Engineer: The surface in question is mostly helical: two helical stretches with loop residues at their edges, offering a mix of greasy, acidic and basic side chains. It belongs to an acylphosphatase from Phanerochaetaceae, and the binder covering it is a nanobody. These are the sequences, numbered sequentially along each chain rather than by an antibody scheme.

Target, acylphosphatase: MALKSIEFSVSGLVQGVGYRYFVKGVARAEGLVGWVKNDPAGHVIGMAQGDGTAVETLKRELSIGPQHAKVTKVEVKSETSIDRLQFSSFNITY
Starting nanobody: QVQLQESGGGLVQPGGSLRLSCTASESLSSIYLMGWYRQISGKERELVARIYIRDGSTDYSDSVKGRFTITRDNTKNTVYLQMNSLKRGDTAVYYCNAYAFIGLELYEIWGQGTQVTVSS

Computed backbone of the complex, before any changes:
């Protein structure tokens, strides 16, 4: 399966509800690398890279979120094929 | 803290079947993903099968597709691996694995492993 890279932005009640920890956990369980953070506008944004099937799983999970989140929109800002991973792990950044 | 208990390993002839069980110490409702990895002697631990607890969807490694089936029983907090048409190459220690929520965070948890030996 080809490697994919996505950039995403998640809108809704997504900050202060454990959303970034949820994303980190899912990403690591799926073998994805990259990062996730809160932005000043109240969104959760990030980048994830890995197997295309794993990326599709992350997209699905982003629309759900953890128990107390209320996701209103998941925007995939870019989705590209890549030749190699550009990160060594998946981390919350600030 | 969630703990995982495996059972069902043992010795079986080629072509035979075994069913592995993995019981979680807490309700499966806190578990995102649960499944089985194996370690063949001299090799790194590899995925065998896993199941997403929310919707029941499954992933299998290519080496076991069509022969192994992963299922769940939420009332018993248990995941099963039915292994059919076993081959000598399936000999390994099989580890239950789960990703479970503890509070807001998702943690990886491993069982202690159960030996499966396929020998003529």
């Amino acid at each position: 399966m080809a490697l994919k890279s996505i950039e995403f932005s998640v809108s809704g009640l997504v900050q202060g509800v454990g959303y970034r920890y949820f994303v980190k956990g899912v990403a690591r369980a799926e073998g994805l690398v990259g990062w996730v953070k809160n932005d000043p506008a109240g969104h959760v944004i990030g980048m994830a890279q890995g197997d295309g099937t794993a990326v599709e799983t992350l997209k699905r999970e982003l629309s759900i979120g953890p128990q107390h989140a209320k996701v209103t929109k998941v925007e995939v800002k870019s989705e590209t094929s890549i030749d190699r991973l550009q990160f060594s792990s998946f981390n919350i950044t600030y | 803290q969630v703990q995982l208990q495996e059972s069902g390993g043992g010795l079986v002839q080629p072509g035979g079947s075994l069913r592995l069980s993995c019981t979680a110490s807490e309700s499966l409702s806190s578990i995102y993903l649960m499944g089985w990895y194996r370690q063949i002697s001299g090799k790194e631990r590899e995925l065998v099968a896993r199941i997403y607890i929310r919707d029941g969807s499954t992933d299998y490694s290519d080496s076991v597709k069509g022969r192994f089936t992963i299922t769940r029983d939420n009332t018993k907090n248990t995941v099963y691996l039915q292994m059919n048409s076993l081959k000598r190459g399936d000999t390994a220690v099989y580890y239950c694995n789960a990703y479970a929520f503890i509070g807001l965070e998702l943690y990886e948890i491993w069982g202690q492993g159960t030996q499966v030996t396929v020998s003529s």

What holds the starting complex together?

Analyst: No one has measured binding here; the structures and the effects alike are a prediction model's output. In the starting model, the nanobody's CDR1 and CDR2 face the target's acidic residues. Binder Tyr32 and Tyr52 hydrogen-bond to target Glu30, binder Arg50 forms a salt bridge with Glu30, and binder Arg54 does so with target Glu61. CDR3 lies along the first helix, where binder Tyr99, Phe101, Leu104, Glu105 and Leu106 touch target residues between Gly18 and Ala29.

Engineer: Start near the end of CDR3, with Leu106Tyr. What happens?

Analyst: This variant is expected to be a weaker binder, so Leu106 stays. The leucine packs on the target's Gly25, whereas the model cannot settle on a position for the tyrosine. A plausible reason is size: the bulkier ring may not fit where leucine does.

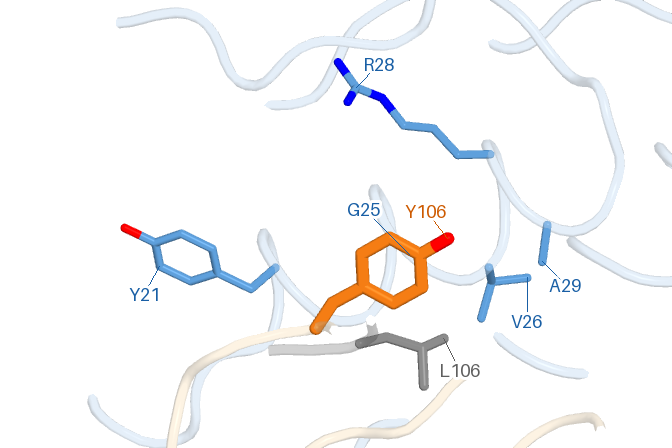
Close-up of Leu106Tyr, with the old side chain in gray, the new one in orange and target residues Tyr21, Gly25, Val26, Arg28 and Ala29 in blue. The close-ups each come from a single predicted structure, whose polar contacts are dashed; the text counts only contacts that most of the models share.

Engineer: At the other end of that loop, what does Tyr99Trp do?

Analyst: The predicted effect is positive, and large. Trp99 joins the best design so far. Tyr99 packs on the target's Ala29; Trp99 covers Ala29 and also reaches target Arg28. The larger aromatic surface probably accounts for the gain, which comes even though binder Arg54 no longer packs on target Ile64.

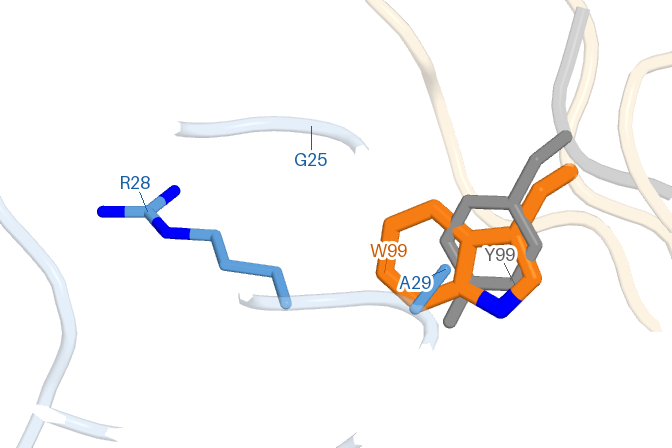
Close-up of Tyr99Trp, with target residues Gly25, Arg28 and Ala29.

Engineer: Moving to CDR2, how does Arg54Leu fare?

Analyst: It is predicted to weaken binding by a wide margin, and Arg54 is kept. The arginine forms a salt bridge with the target's Glu61. Leucine carries no charge to answer that glutamate, which likely explains the loss, and its side chain has no reliable placement in the model.

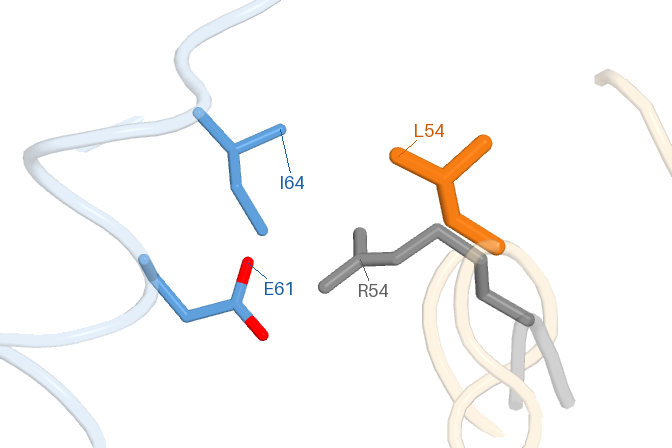
Close-up of Arg54Leu, with target residues Glu61 and Ile64.

Engineer: Back in CDR3, what about Leu104Phe?

Analyst: Next to no change is predicted, so the best design so far keeps Leu104. Leucine packs on the target's Gly18, while phenylalanine spreads over target Val17, Gly18 and Tyr21. The contacts don't explain why this wider coverage brings no predicted benefit.

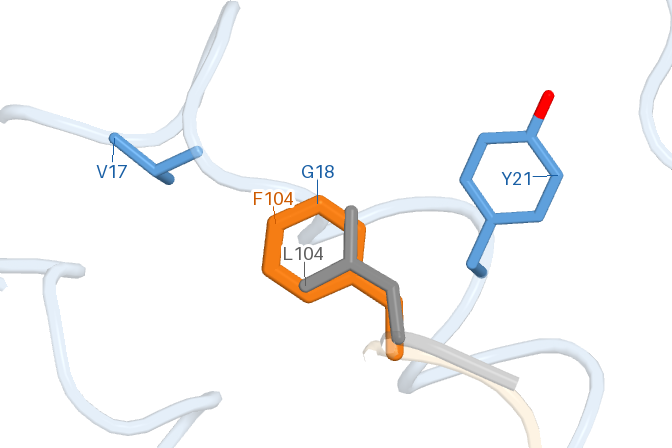
Close-up of Leu104Phe, with target residues Val17, Gly18 and Tyr21.

Engineer: And Phe101Ile, in the middle of the same loop?

Analyst: Here the variant is expected to be a weaker binder, and Phe101 remains. The phenylalanine only grazes the target's Phe22, but isoleucine makes no lasting contact at all. Losing the aromatic ring may matter. Two contacts appear elsewhere, binder Arg54 on target Ile64 and a salt bridge from binder Glu105 to target Lys24, yet they don't rescue the prediction.

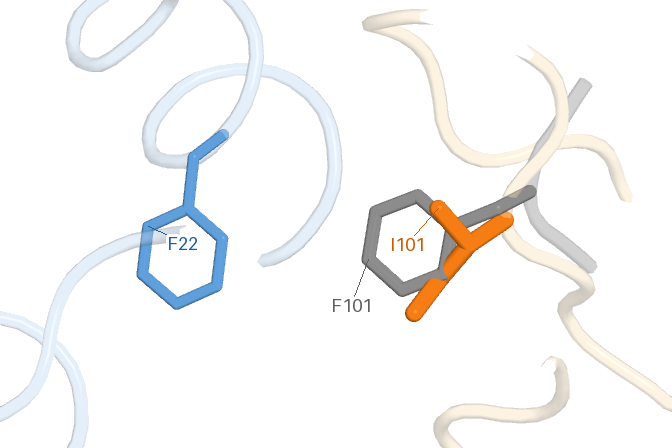
Close-up of Phe101Ile, with target residue Phe22.

Engineer: In CDR1, does Leu33Ile make a difference?

Analyst: Hardly any: predicted binding is about level, and Leu33 is retained. Leucine lightly touches the target's Ala29 and Glu30, and isoleucine lightly touches Glu30 alone. The two side chains are similar in size and greasiness, which fits so small an effect.

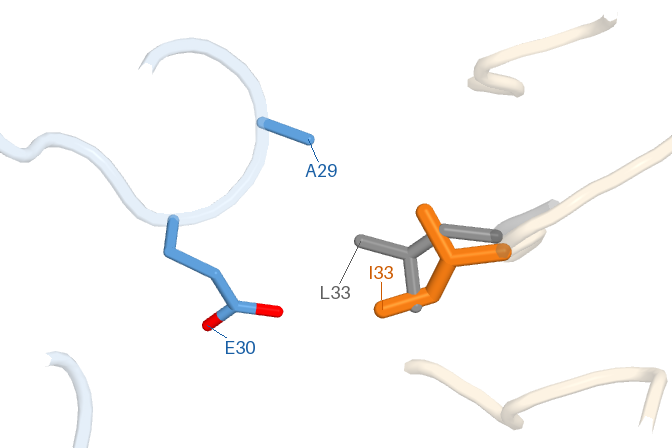
Close-up of Leu33Ile, with target residues Ala29 and Glu30.

Engineer: Glu105Gln removes a charge from CDR3. What is its effect?

Analyst: Predicted binding stays about where it was, and Glu105 is kept. Both side chains pack on the target's Tyr21. In the best design so far, Glu105 has no salt bridge to the target, so glutamine probably gives up little by being neutral.

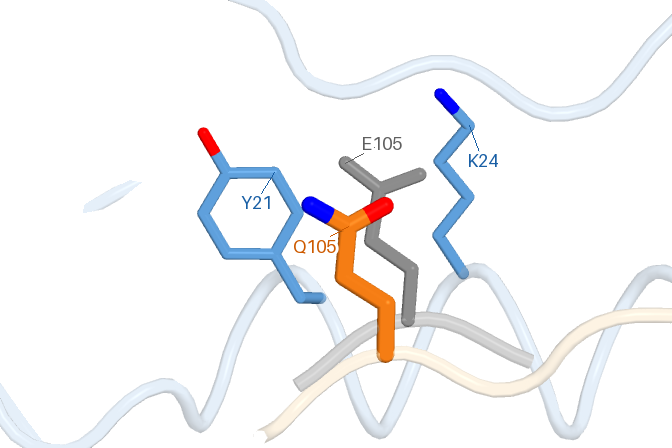
Close-up of Glu105Gln, with target residues Tyr21 and Lys24.

Engineer: In CDR2, Tyr52Arg swaps a ring for a positive charge. How does it do?

Analyst: It is predicted to strengthen binding, and Arg52 is carried forward alongside Trp99. Tyr52 hydrogen-bonds to the target's Glu30 and packs on target Glu30 and Thr57. Arg52 keeps the Thr57 contact and forms a salt bridge with Glu30, a likely source of the gain, despite sitting near the like-charged target Arg60. Binder Arg54 also packs on target Ile64 again, and binder Glu105 now pairs with target Lys24.

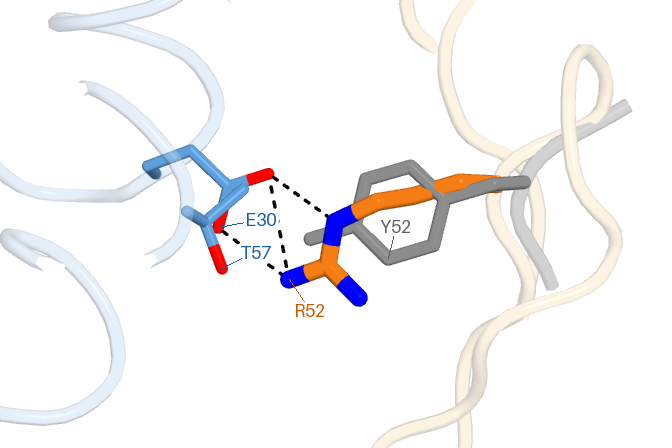
Close-up of Tyr52Arg, with target residues Glu30 and Thr57.

Engineer: With Glu105 now in a salt bridge, what does Glu105Asp do?

Analyst: Little changes in the prediction, and the best design so far keeps Glu105. Aspartate still packs on the target's Tyr21 and still pairs with target Lys24. It carries the same charge on a shorter side chain, consistent with a near-neutral result.

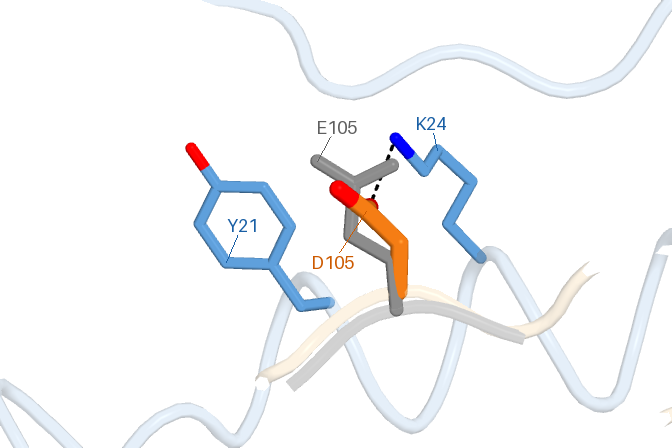
Close-up of Glu105Asp, with target residues Tyr21 and Lys24.

Engineer: What about Tyr32Arg in CDR1?

Analyst: The predicted effect is strongly negative, so Tyr32 stays. The tyrosine packs on the target's Val26, Ala29, Glu30 and Glu61 and hydrogen-bonds to Glu30. Arginine could in principle suit those two glutamates, but the model finds no dependable position for it. The loss of the aromatic ring is the likelier problem.

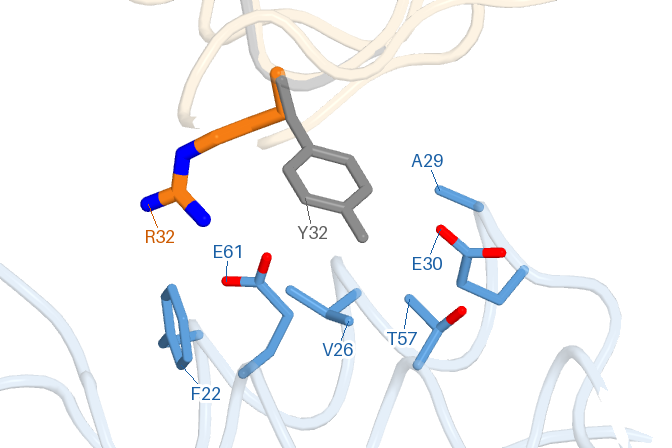
Close-up of Tyr32Arg, the variant laid onto the earlier design's pose, with target residues Phe22, Val26, Ala29, Glu30, Thr57 and Glu61.

Engineer: Asp59Pro, towards the end of CDR2?

Analyst: This one is expected to be a weaker binder; Asp59 is retained. Aspartate sits near the target's Glu30, a like charge, and proline has no steady contact with the target. Removing that repulsion might have been expected to help, so the contacts don't explain the result. Proline's rigidity may disturb the loop, though that is only an inference.

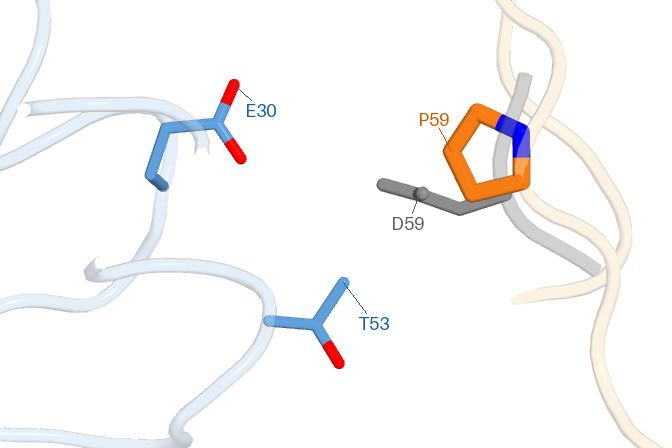
Close-up of Asp59Pro, with target residues Glu30 and Thr53.

Engineer: Returning to position 32, how does Tyr32Asp compare?

Analyst: Binding is predicted to weaken greatly, and Tyr32 is kept once more. Aspartate has neither the ring that packs on the target's Val26 and Ala29 nor a charge suited to target Glu30 and Glu61. Those shortcomings probably both count, and the model gives the new side chain no trustworthy placement.

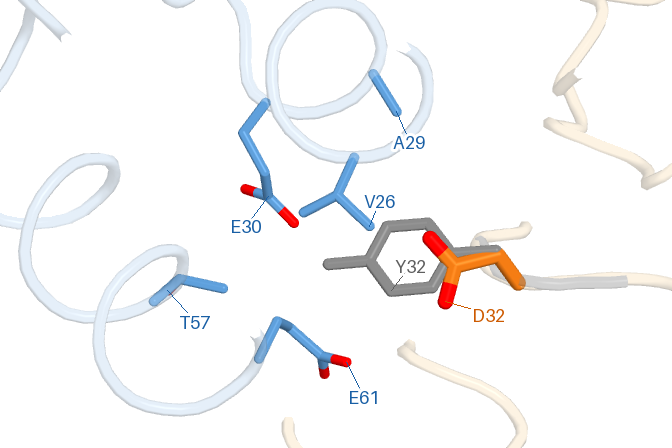
Close-up of Tyr32Asp, the variant laid onto the earlier design's pose, with target residues Val26, Ala29, Glu30, Thr57 and Glu61.

Engineer: And at position 106, Leu106Ile?

Analyst: This variant is expected to be a stronger binder, and Ile106 joins Trp99 and Arg52 in the best design so far. Leu106 packs on the target's Gly25 and Val26. Ile106 packs on target Gly25 and Arg28, and its backbone hydrogen-bonds to Arg28. Binder Phe101 also gains packing on Gly25. The branched side chain may favor this arrangement of the loop, but the model can't confirm that as the cause.

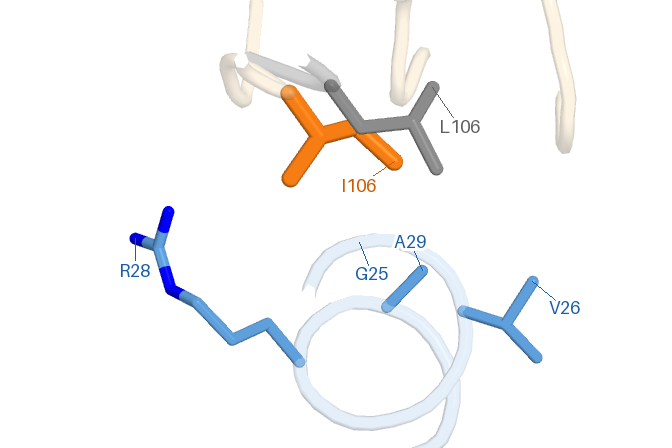
Close-up of Leu106Ile, with target residues Gly25, Val26, Arg28 and Ala29.

Engineer: Tyr32Trp keeps an aromatic ring at position 32. Is that enough?

Analyst: No, the variant is predicted to be a much weaker binder, and Tyr32 stays. Tryptophan still packs on the target's Val26, Ala29 and Glu61 but loses both the packing and the hydrogen bond to target Glu30. The missing hydroxyl is a reasonable explanation. Binder Leu33 also leaves Ala29, and binder Glu105 loses Lys24, while binder Arg54 gains a hydrogen bond to the backbone of target Gly65.

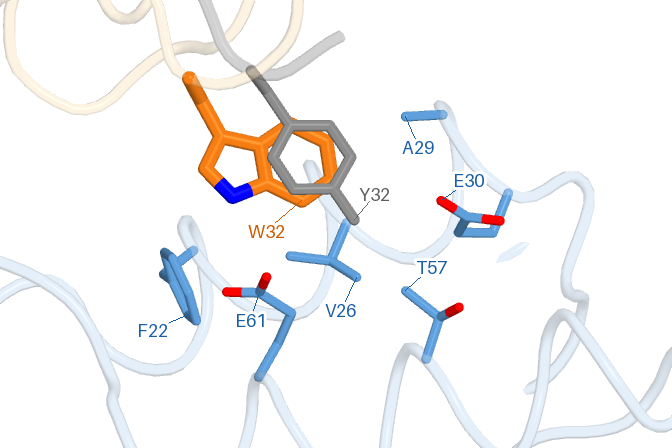
Close-up of Tyr32Trp, with target residues Phe22, Val26, Ala29, Glu30, Thr57 and Glu61.

Engineer: Next door, what does Leu33Glu do?

Analyst: The predicted effect is negative, and Leu33 is kept. Leucine packs on the target's Ala29, whereas glutamate gives that up and lies close to target Glu30. Repulsion between the two negative charges likely contributes. A new hydrogen bond from binder Arg54 to the backbone of target Gly65 doesn't make up for it.

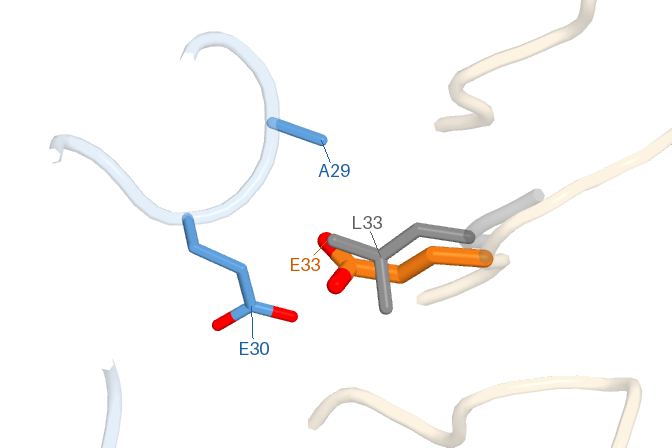
Close-up of Leu33Glu, with target residues Ala29 and Glu30.

Engineer: Ser57Ile puts a greasy side chain into CDR2. What follows?

Analyst: It is expected to bind less well, so Ser57 remains. Serine makes only slight contact with the target's Arg60, and isoleucine makes none that lasts. The larger change is at binder Arg52, which leaves target Glu30 and Thr57 to pair with target Glu61 instead. The bulk of isoleucine may be what disturbs this part of CDR2.

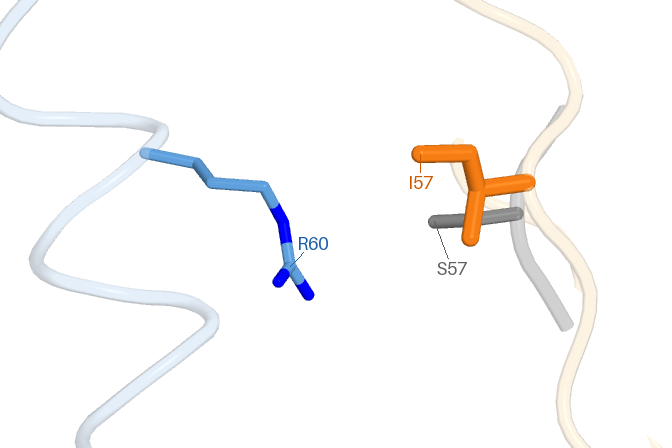
Close-up of Ser57Ile, with target residue Arg60.

Engineer: And Phe101Leu?

Analyst: Binding is predicted to drop sharply, and Phe101 is retained. Phenylalanine packs on the target's Phe22 and Gly25; leucine holds neither contact. As with isoleucine, the lost ring is the likely reason. Binder Arg50 gains a hydrogen bond to the backbone of target Ala29, and two like-charge approaches in CDR2 disappear, but the prediction is still much worse.

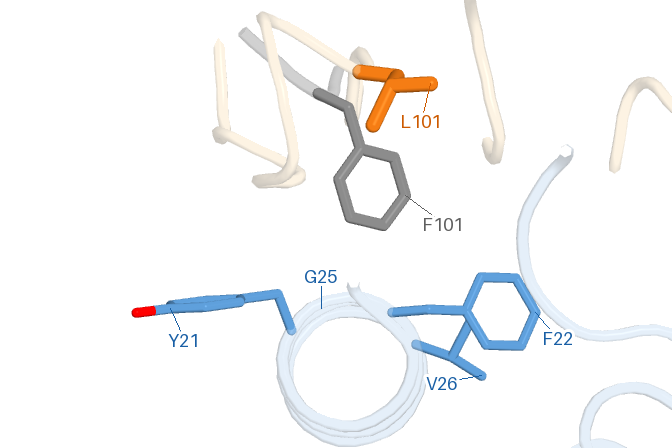
Close-up of Phe101Leu, with target residues Tyr21, Phe22, Gly25 and Val26.

Engineer: Which design stands at the end?

Analyst: The one carrying Tyr99Trp, Tyr52Arg and Leu106Ile, which is predicted to bind far more strongly than the starting nanobody.

Final nanobody: QVQLQESGGGLVQPGGSLRLSCTASESLSSIYLMGWYRQISGKERELVARIRIRDGSTDYSDSVKGRFTITRDNTKNTVYLQMNSLKRGDTAVYYCNAWAFIGLEIYEIWGQGTQVTVSS

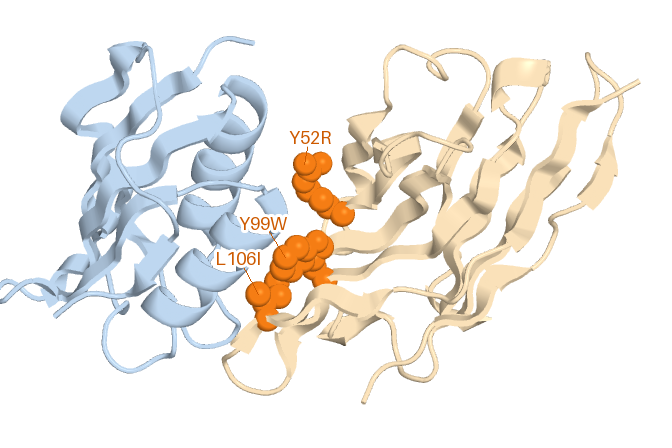
The whole final complex, target in pale blue and binder in pale orange, with the side chains that differ from the start as orange spheres.

Engineer: So what does this target want from a binder?

Analyst: The predictions favor three things.

First, aromatic side chains against the first helix. Position 32 wants tyrosine specifically, since arginine, aspartate and even tryptophan are all predicted to be far worse. Position 101 wants phenylalanine over isoleucine or leucine, and position 99 favors tryptophan over tyrosine.

Second, positive charge facing the target's Glu30 and Glu61. Arginine is favored at 52 over tyrosine and at 54 over leucine. Arg50 also pairs with Glu30, but no edit tests it.

Third, a close fit at the edges. Position 106 favors isoleucine over leucine, with tyrosine worse than leucine in the starting design. Position 33 accepts leucine or isoleucine but not glutamate, which adds negative charge beside Glu30.

Positions 104 and 105 look tolerant of the similar side chains tried. In CDR2, avoid proline at 59 and isoleucine at 57, though the reasons there are less certain. All of this is advice about predicted binding, and only an experiment can show whether any of these designs binds.